Engineer: The target is a DUF7713 domain-containing protein from Carboxylicivirga, possibly just one domain of it.

Target sequence: MNKSISNSPLEDGYDFHITDNSSEKYHFRILTFPVPSGIFTEAVEVIEENPTNSPRIYSHLSGFDADIEQMELELKAKIQKGINQRHIDEVDGHLEINDNDIIRGRIDHDDNLDSAFDTCLAIDGRKVTIEQFVEMLQAYPMNDFKFEVKDRTLGE

Starting minibinder: MNKGDTPEELKKKAEKYVKEQGEALGLEDDELFKEFAEELKKLDFSNKKEVKKFLNKYYSKFLKKFMPSVISSQLSHMLNYLIHMI

This is the structural model for those sequences.
Amino acid sequence: MNKSISNSPLEDGYDFHITDNSSEKYHFRILTFPVPSGIFTEAVEVIEENPTNSPRIYSHLSGFDADIEQMELELKAKIQKGINQRHIDEVDGHLEINDNDIIRGRIDHDDNLDSAFDTCLAIDGRKVTIEQFVEMLQAYPMNDFKFEVKDRTLGE
Amino acid sequence: MNKGDTPEELKKKAEKYVKEQGEALGLEDDELFKEFAEELKKLDFSNKKEVKKFLNKYYSKFLKKFMPSVISSQLSHMLNYLIHMI
């Protein structure tokens, strides 16, 4: 059998260190590999597990004939943009949507939170319970919103 | 790609791949990995939305358990491979 794709899941990626506009430092692990639908590249933030942190994750999917160096450059641009986007502030122990009035994040799962729900949100590198999200919305009565869920498997 | 594969054929491919990855990573006895493998056997692969929901749930669980280890990156590889198989 021809081994054109690695049989070992231990292929190493590489570490990527980057700074946001406020001089905060971030550490990502970048890995690029073939999947059945093309070439996939993913960056996962390297952080220690704790109850309030959620790793940032960025990805990109391209065809099998993609230029891998360009894929990774695009991913790094996504990282730079993402770490500079801020959505929430903490004021006196409570989370608030900041003056940009936009939330971006990932819908996530954690069954060990102080929450009635196993669903949580990852926003600005933080774990946000559904209860906390509802609390933030209380500042916006009579305002309109748009809610859109993007399928992460499409590489967008 | 699932070109020409039935849901049953895809499921067998996924189960084989998960077993091979578990052996390669030394995770045969890890309780979370065993749970993942056993729950995978129960899935109806004709319901692609439910299979993707399942895979994404375990991606989150594996990140939580194994971050920031090299094993976490390899499990991310396995799960992204499976997600794009569907």
């Amino acid at each position: 059998m021809n081994k054109s794709i690695s049989n070992s899941p231990l292929e190493d990626g590489y570490d990527f260190h980057i700074t946001d506009n406020s001089s905060e430092k971030y550490h990502f692990r970048i890995l690029t590999f073939p999947v059945p639908s093309g070439i996939f590249t993913e960056a996962v933030e390297v952080i220690e597990e704790n109850p309030t942190n959620s790793p940032r994750i960025y990805s990109h999917l391209s065809g099998f004939d993609a230029d891998i160096e360009q894929m990774e450059l695009e991913l790094k641009a996504k990282i730079q943009k993402g770490i500079n986007q801020r959505h929430i502030d903490e004021v006196d122990g409570h989370l608030e949507i900041n003056d940009n009035d936009i939330i971006r994040g990932r819908i996530d799962h954690d069954d060990n939170l102080d929450s009635a729900f196993d669903t949580c949100l990852a926003i600005d590198g933080r774990k946000v319970t559904i209860e906390q999200f509802v609390e933030m919305l209380q500042a916006y009565p009579m305002n309109d919103f748009k809610f859109e869920v993007k399928d992460r498997t499409l590489g967008e | 790609m699932n070109k020409g594969d039935t849901p049953e054929e895809l499921k067998k491919k996924a189960e084989k791949y998960v077993k091979e990855q578990g052996e390669a990573l030394g995770l045969e006895d890890d309780e979370l990995f065993k749970e993942f493998a056993e729950e995978l056997k129960k899935l109806d692969f004709s319901n692609k939305k439910e299979v993707k929901k399942f895979l994404n749930k375990y991606y989150s669980k594996f990140l939580k358990k194994f971050m920031p280890s090299v094993i976490s990156s390899q499990l991310s590889h396995m799960l992204n491979y499976l997600i794009h198989m569907i």

Analyst: Every structure and every effect on binding here is computed by a predictive model, not measured.

Engineer: The first design makes two replacements in the binder, Y17R and S73D. Y17, in helix 1, has no lasting target contact, while S73, in helix 4, only grazes the target's R29 and L31. What happens?

Analyst: The pair is predicted to be helpful and becomes the reference. D73 forms a salt bridge with target R29, hydrogen bonds to the backbone of G13 and rests against L31. R17 stays out of contact. An acid facing an arginine is the likelier source of the gain, though the replacements are not separated.

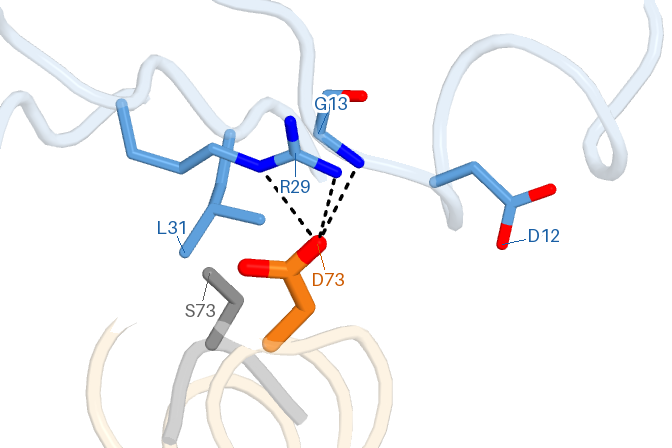
S73D near target D12, G13, R29 and L31, with the old side chain in gray, the new one in orange and target residues in blue. Each close-up shows one of several predicted models, with close polar atoms joined by dashes; the text counts only contacts that most of the models share.

Engineer: What about D73N with S76V? D73 has those contacts, and S76, also in helix 4, brushes target L31, F33 and E42.

Analyst: This design scores below the reference. Both new residues lie against target L31, but N73 makes neither the salt bridge nor the backbone hydrogen bond. Swapping a charged group for a neutral amide probably costs something, although the valine may share the blame.

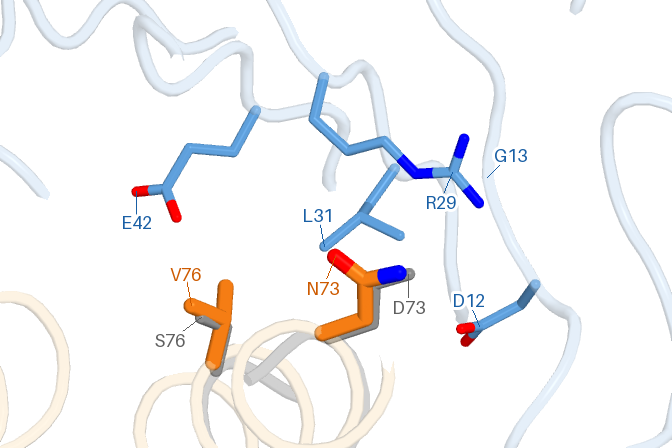
D73N and S76V beside target G13, R29, L31 and E42.

Engineer: Take L63A with Y81R. L63, in helix 3, touches target V44, and Y81, in helix 4, covers target V35 and P36.

Analyst: The combination is predicted to be very harmful. The binder can no longer be placed with confidence, so there are no new contacts to read. Plausibly, shrinking one hydrophobic side chain and putting a charge on another nonpolar patch removes too much support.

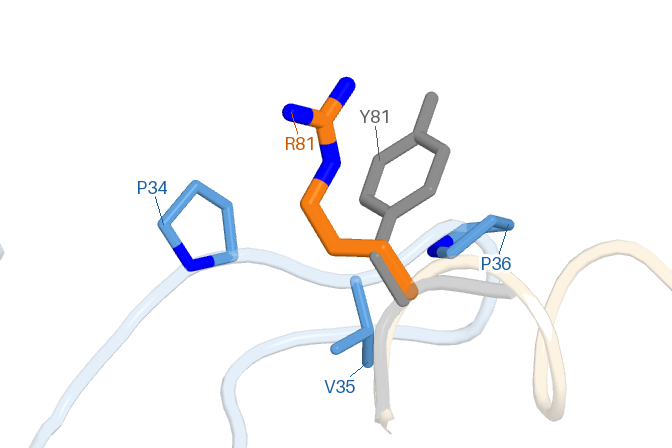
Y81R near target P34, V35 and P36, with the variant laid onto the earlier design's pose.

Engineer: And H84Y? This helix 4 histidine sits against target V35, P36, L61 and T153, and hydrogen bonds to S37 and the T153 backbone.

Analyst: Tyrosine scores below histidine. It keeps target V35 and L61, reaches F40 and hydrogen bonds to D151, but both original hydrogen bonds disappear, and binder I83 leaves target T153. The site seems to suit a compact ring with well-placed nitrogens.

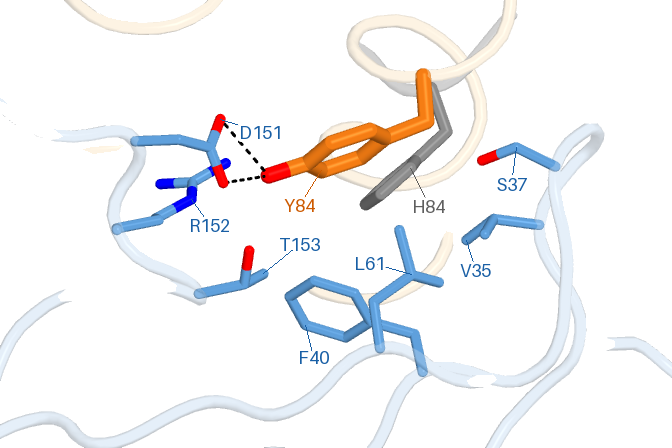
H84Y among target V35, S37, F40, L61, D151 and T153.

Engineer: How does D73L fare? The aspartate pairs with target R29, bonds to the G13 backbone and touches L31.

Analyst: It is predicted to be harmful. Leucine only skims target D12, R29 and L31. Because this replacement comes alone, it suggests that a hydrophobic side chain cannot substitute for the aspartate's polar contacts, even with a target leucine next door.

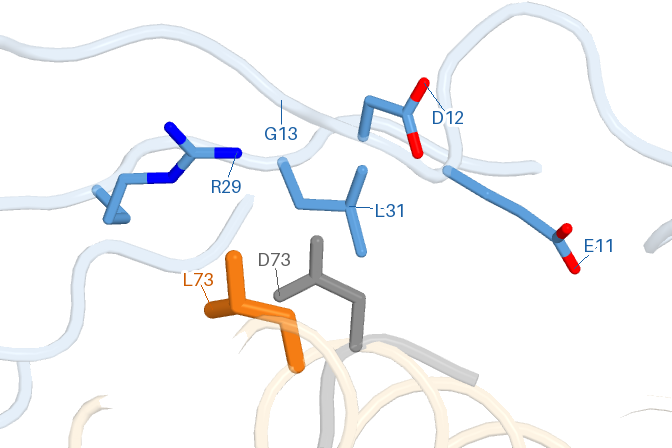
D73L beside target D12, G13, R29 and L31.

Engineer: Now S76R alone, where the serine has only glancing contact with target L31, F33 and E42.

Analyst: That scores above the reference and takes its place. R76 makes a salt bridge with target E42, hydrogen bonds to its backbone and lies along V44. Arginine apparently spans a gap that serine cannot, bringing a positive tip to the acid and a nonpolar stem to the valine.

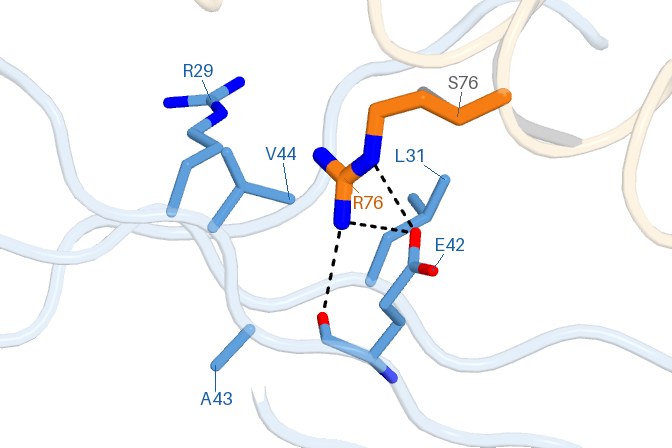
S76R beside target E42 and V44.

Engineer: What of K64I with S69R? K64, in helix 3, touches target D110 and bonds to the H109 backbone. S69, in a loop, makes no persistent contact.

Analyst: Together they are predicted to be harmful. I64 hardly reaches target E49, D110 or K127, and R69 finds no partner. Nearby, binder N56 and Y59 lose target R152, and binder S60 loses its bond to target D108. A branched hydrophobe probably suits this acidic area poorly, though R69 could contribute.

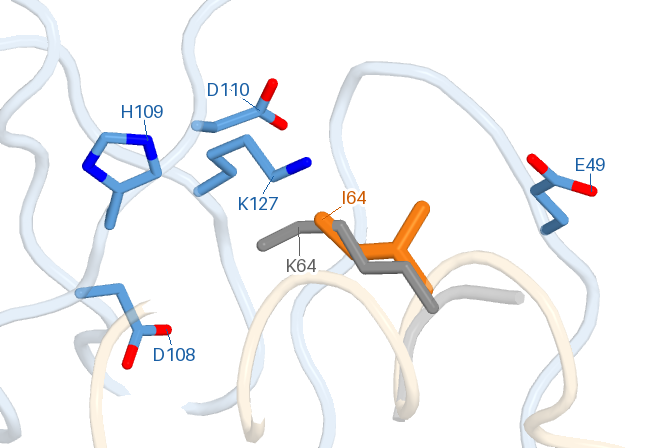
K64I near target E49, H109, D110 and K127.

Engineer: Consider M67A with V70L. M67, in the loop, rests on target I47, and V70, in helix 4, grazes target D12.

Analyst: The pair is predicted to be harmless but brings no gain, so the reference stays. A67 loses contact, and L70 merely brushes target R29. Neither position appears to carry much, unless the effects cancel.

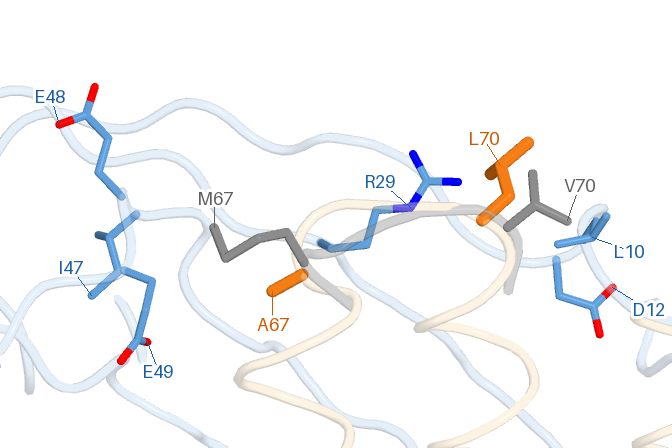
M67A and V70L near target D12, R29 and I47.

Engineer: And D73T, at the aspartate that engages target G13, R29 and L31?

Analyst: Threonine scores below the reference, retaining only the contact with target L31. Its hydroxyl replaces neither the salt bridge nor the backbone bond, so polarity alone seems insufficient.

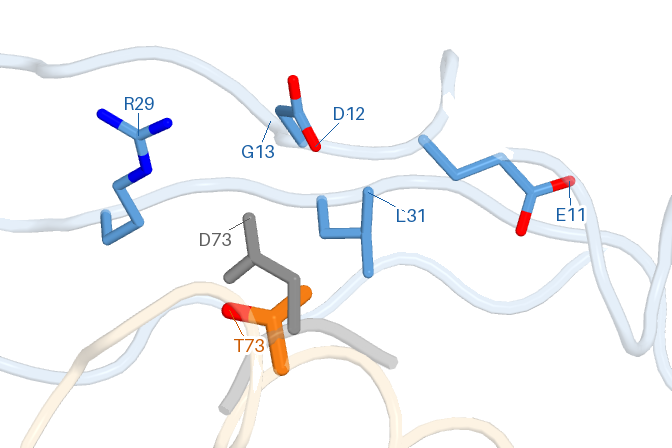
D73T beside target G13, R29 and L31.

Engineer: What does L63F do, given that the leucine sits on target V44?

Analyst: It is predicted to be harmful. The ring keeps target V44 and adds P55, while binder S60 loses its bond to the target's H109 backbone. The bulk may nudge helix 3, but the contacts give no clear explanation.

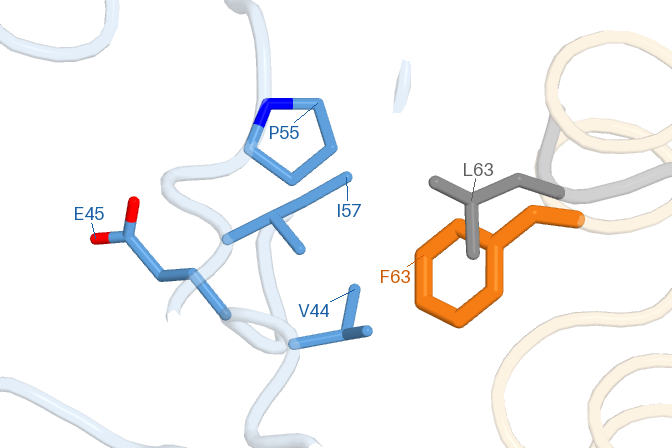
L63F near target V44, P55 and I57.

Engineer: Next come P68Y and N80W. The loop proline touches target R29 and V46. N80, in helix 4, lies on target F33 and F40 and hydrogen bonds to E42 and R152.

Analyst: This design scores level with the reference and is not kept. Y68 covers target V44, E45 and V46 and bonds to the E45 backbone. W80 retains both phenylalanines and the E42 bond, and rests on R152 and T153, but the hydrogen bond to R152 is gone. Binder K64 and R76 also lose their bonds to the target backbone, so added surface may just offset lost polar contacts.

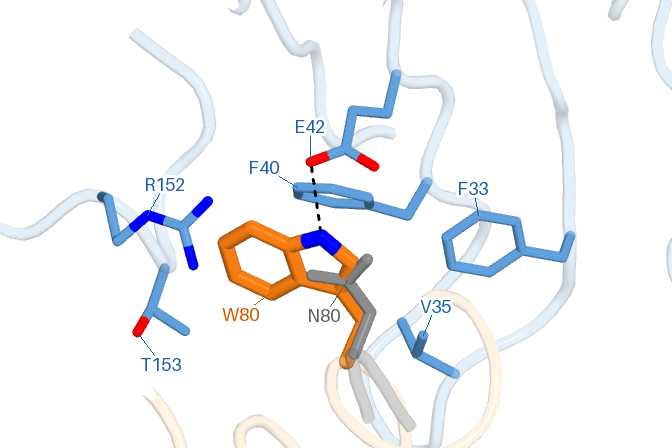
N80W among target F33, F40, E42, R152 and T153.

Engineer: How about Y59W with M85R? Y59, in helix 3, hydrogen bonds to target E42 and lies against it and R152. M85, in helix 4, touches target P36.

Analyst: It scores far below the reference. W59 touches target I57 and R152 but lets go of E42, while R85 still meets P36. Losing the tyrosine hydroxyl is a plausible cause. So is placing a charge beside the nonpolar proline, and this design cannot distinguish the two.

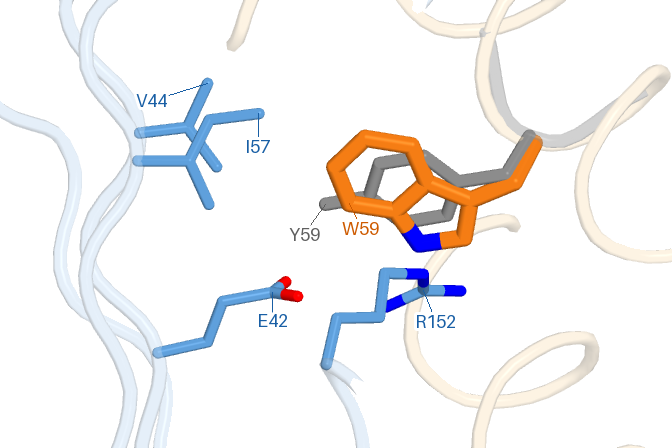
Y59W near target E42, I57 and R152.

Engineer: Suppose L63A is paired with K64R. The leucine contacts target V44, and the lysine meets target D110 and the H109 backbone.

Analyst: That is predicted to be harmful. R64 preserves the lysine's contacts and adds target E49, whereas A63 has no steady partner, making the alanine the likelier cause. The binder still finds a pose, hinting that Y81R mattered in the earlier collapse, although the reference has changed since then.

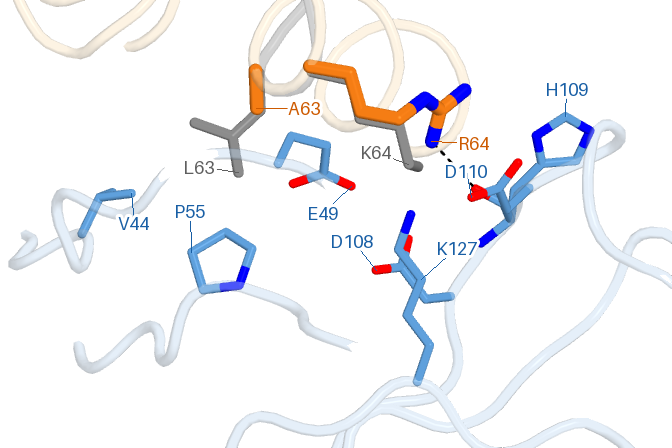
K64R and L63A near target V44, E49, H109 and D110.

Engineer: And A24G with L63M? A24, in helix 1, has no regular target contact in the reference, and L63 has target V44.

Analyst: The prediction is harmless, with no advantage, so the reference stands. Neither new residue holds a target contact, while binder P68 and R76 gain hydrogen bonds to target R29. Those may compensate, or touching V44 may matter less than having a medium-sized, nonpolar side chain at binder position 63.

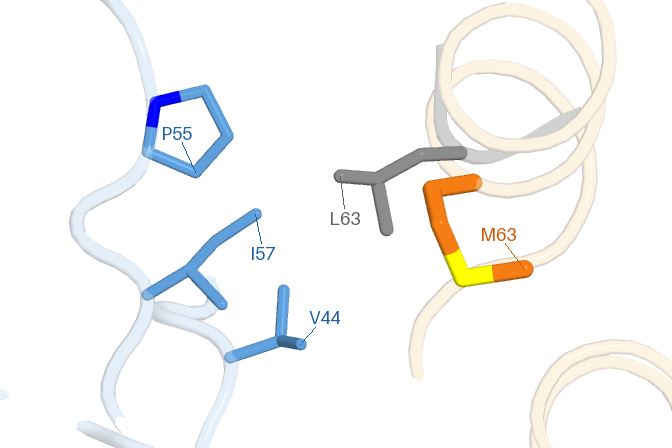
L63M near target V44, P55 and I57.

Engineer: What about Q74R with N80H, both in helix 4? Q74 just brushes target P9 and E11. N80 rests on target F33 and F40 and bonds to E42 and R152.

Analyst: This design scores above the reference and replaces it. R74 lies on target P9 and forms a salt bridge with D12. H80 keeps both phenylalanines and the E42 hydrogen bond, now also packing against E42, but drops R152. The new charge pair could explain the gain, as could a small polar ring between aromatic and acidic neighbors. Neither replacement is isolated.

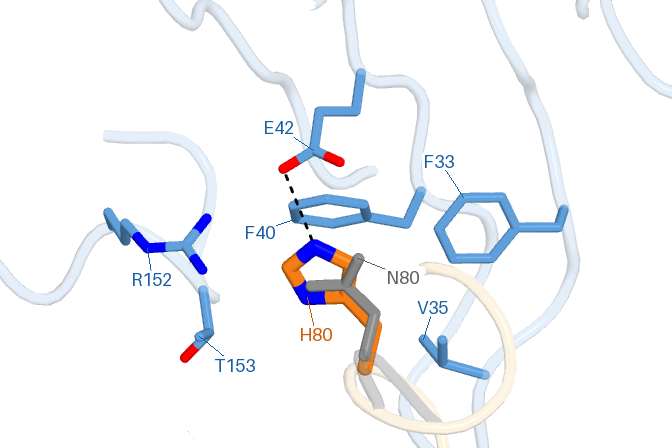
N80H among target F33, F40, E42 and R152.

Engineer: And D73A? In this reference, the aspartate touches target R29 and L31 and has its salt bridge with R29.

Analyst: Alanine is predicted to be harmful. It scarcely reaches target L31, and binder P68, H80 and Y81 each lose a contact too. Every replacement of D73 removes the negative charge and scores lower, which points to the salt bridge as the important feature.

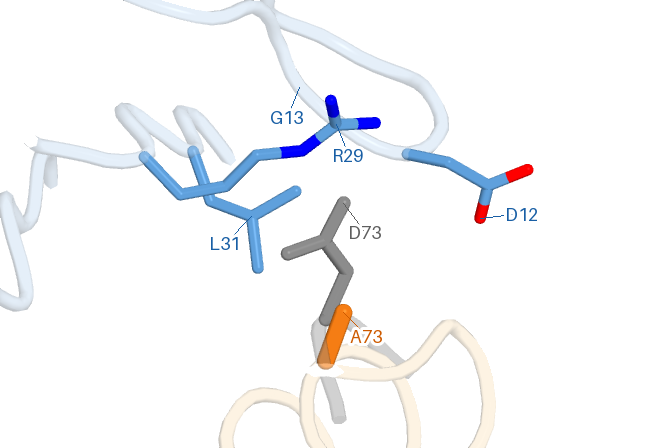
D73A beside target R29 and L31.

Engineer: Which design comes out best overall?

Analyst: The one carrying Y17R, S73D, Q74R, S76R and N80H. It scores far above the start, and its interface is predicted with confidence.

Final sequence: MNKGDTPEELKKKAEKRVKEQGEALGLEDDELFKEFAEELKKLDFSNKKEVKKFLNKYYSKFLKKFMPSVISDRLRHMLHYLIHMI

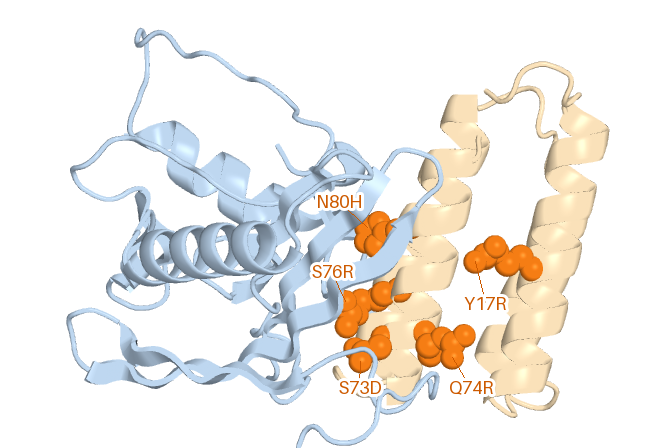
The final complex, with the target in pale blue, the binder in pale orange and side chains that differ from the start as orange spheres.

Engineer: So what does this target want from a binder?

Analyst: The predictions favor matched charges along binder helix 4: aspartate at 73 for target R29, arginine at 76 for target E42 and, less certainly, arginine at 74 for target D12. Further along, they favor rings, with binder H77 and H80 on the target's F33 and F40 patch, Y81 over target V35 and P36, and H84 bonding to target S37 and T153. Position 80 accepts several side chains, all of which bond to target E42.

On helix 3, they favor Y59 with its hydroxyl toward target E42, leucine or perhaps methionine at 63, and a positive side chain at 64 near target D110. Binder S60 bonds to target D108 and H109, though neither it nor H77 is varied here.

The clearest things to avoid are a neutral residue at 73, phenylalanine at 63 and tyrosine at 84. Paired replacements also cast doubt on tryptophan at 59, alanine at 63, isoleucine at 64 and arginine at 81 or 85, next to target P36. Extra bulk is not predicted to strengthen binding when it displaces an existing hydrogen bond without adding a better interaction.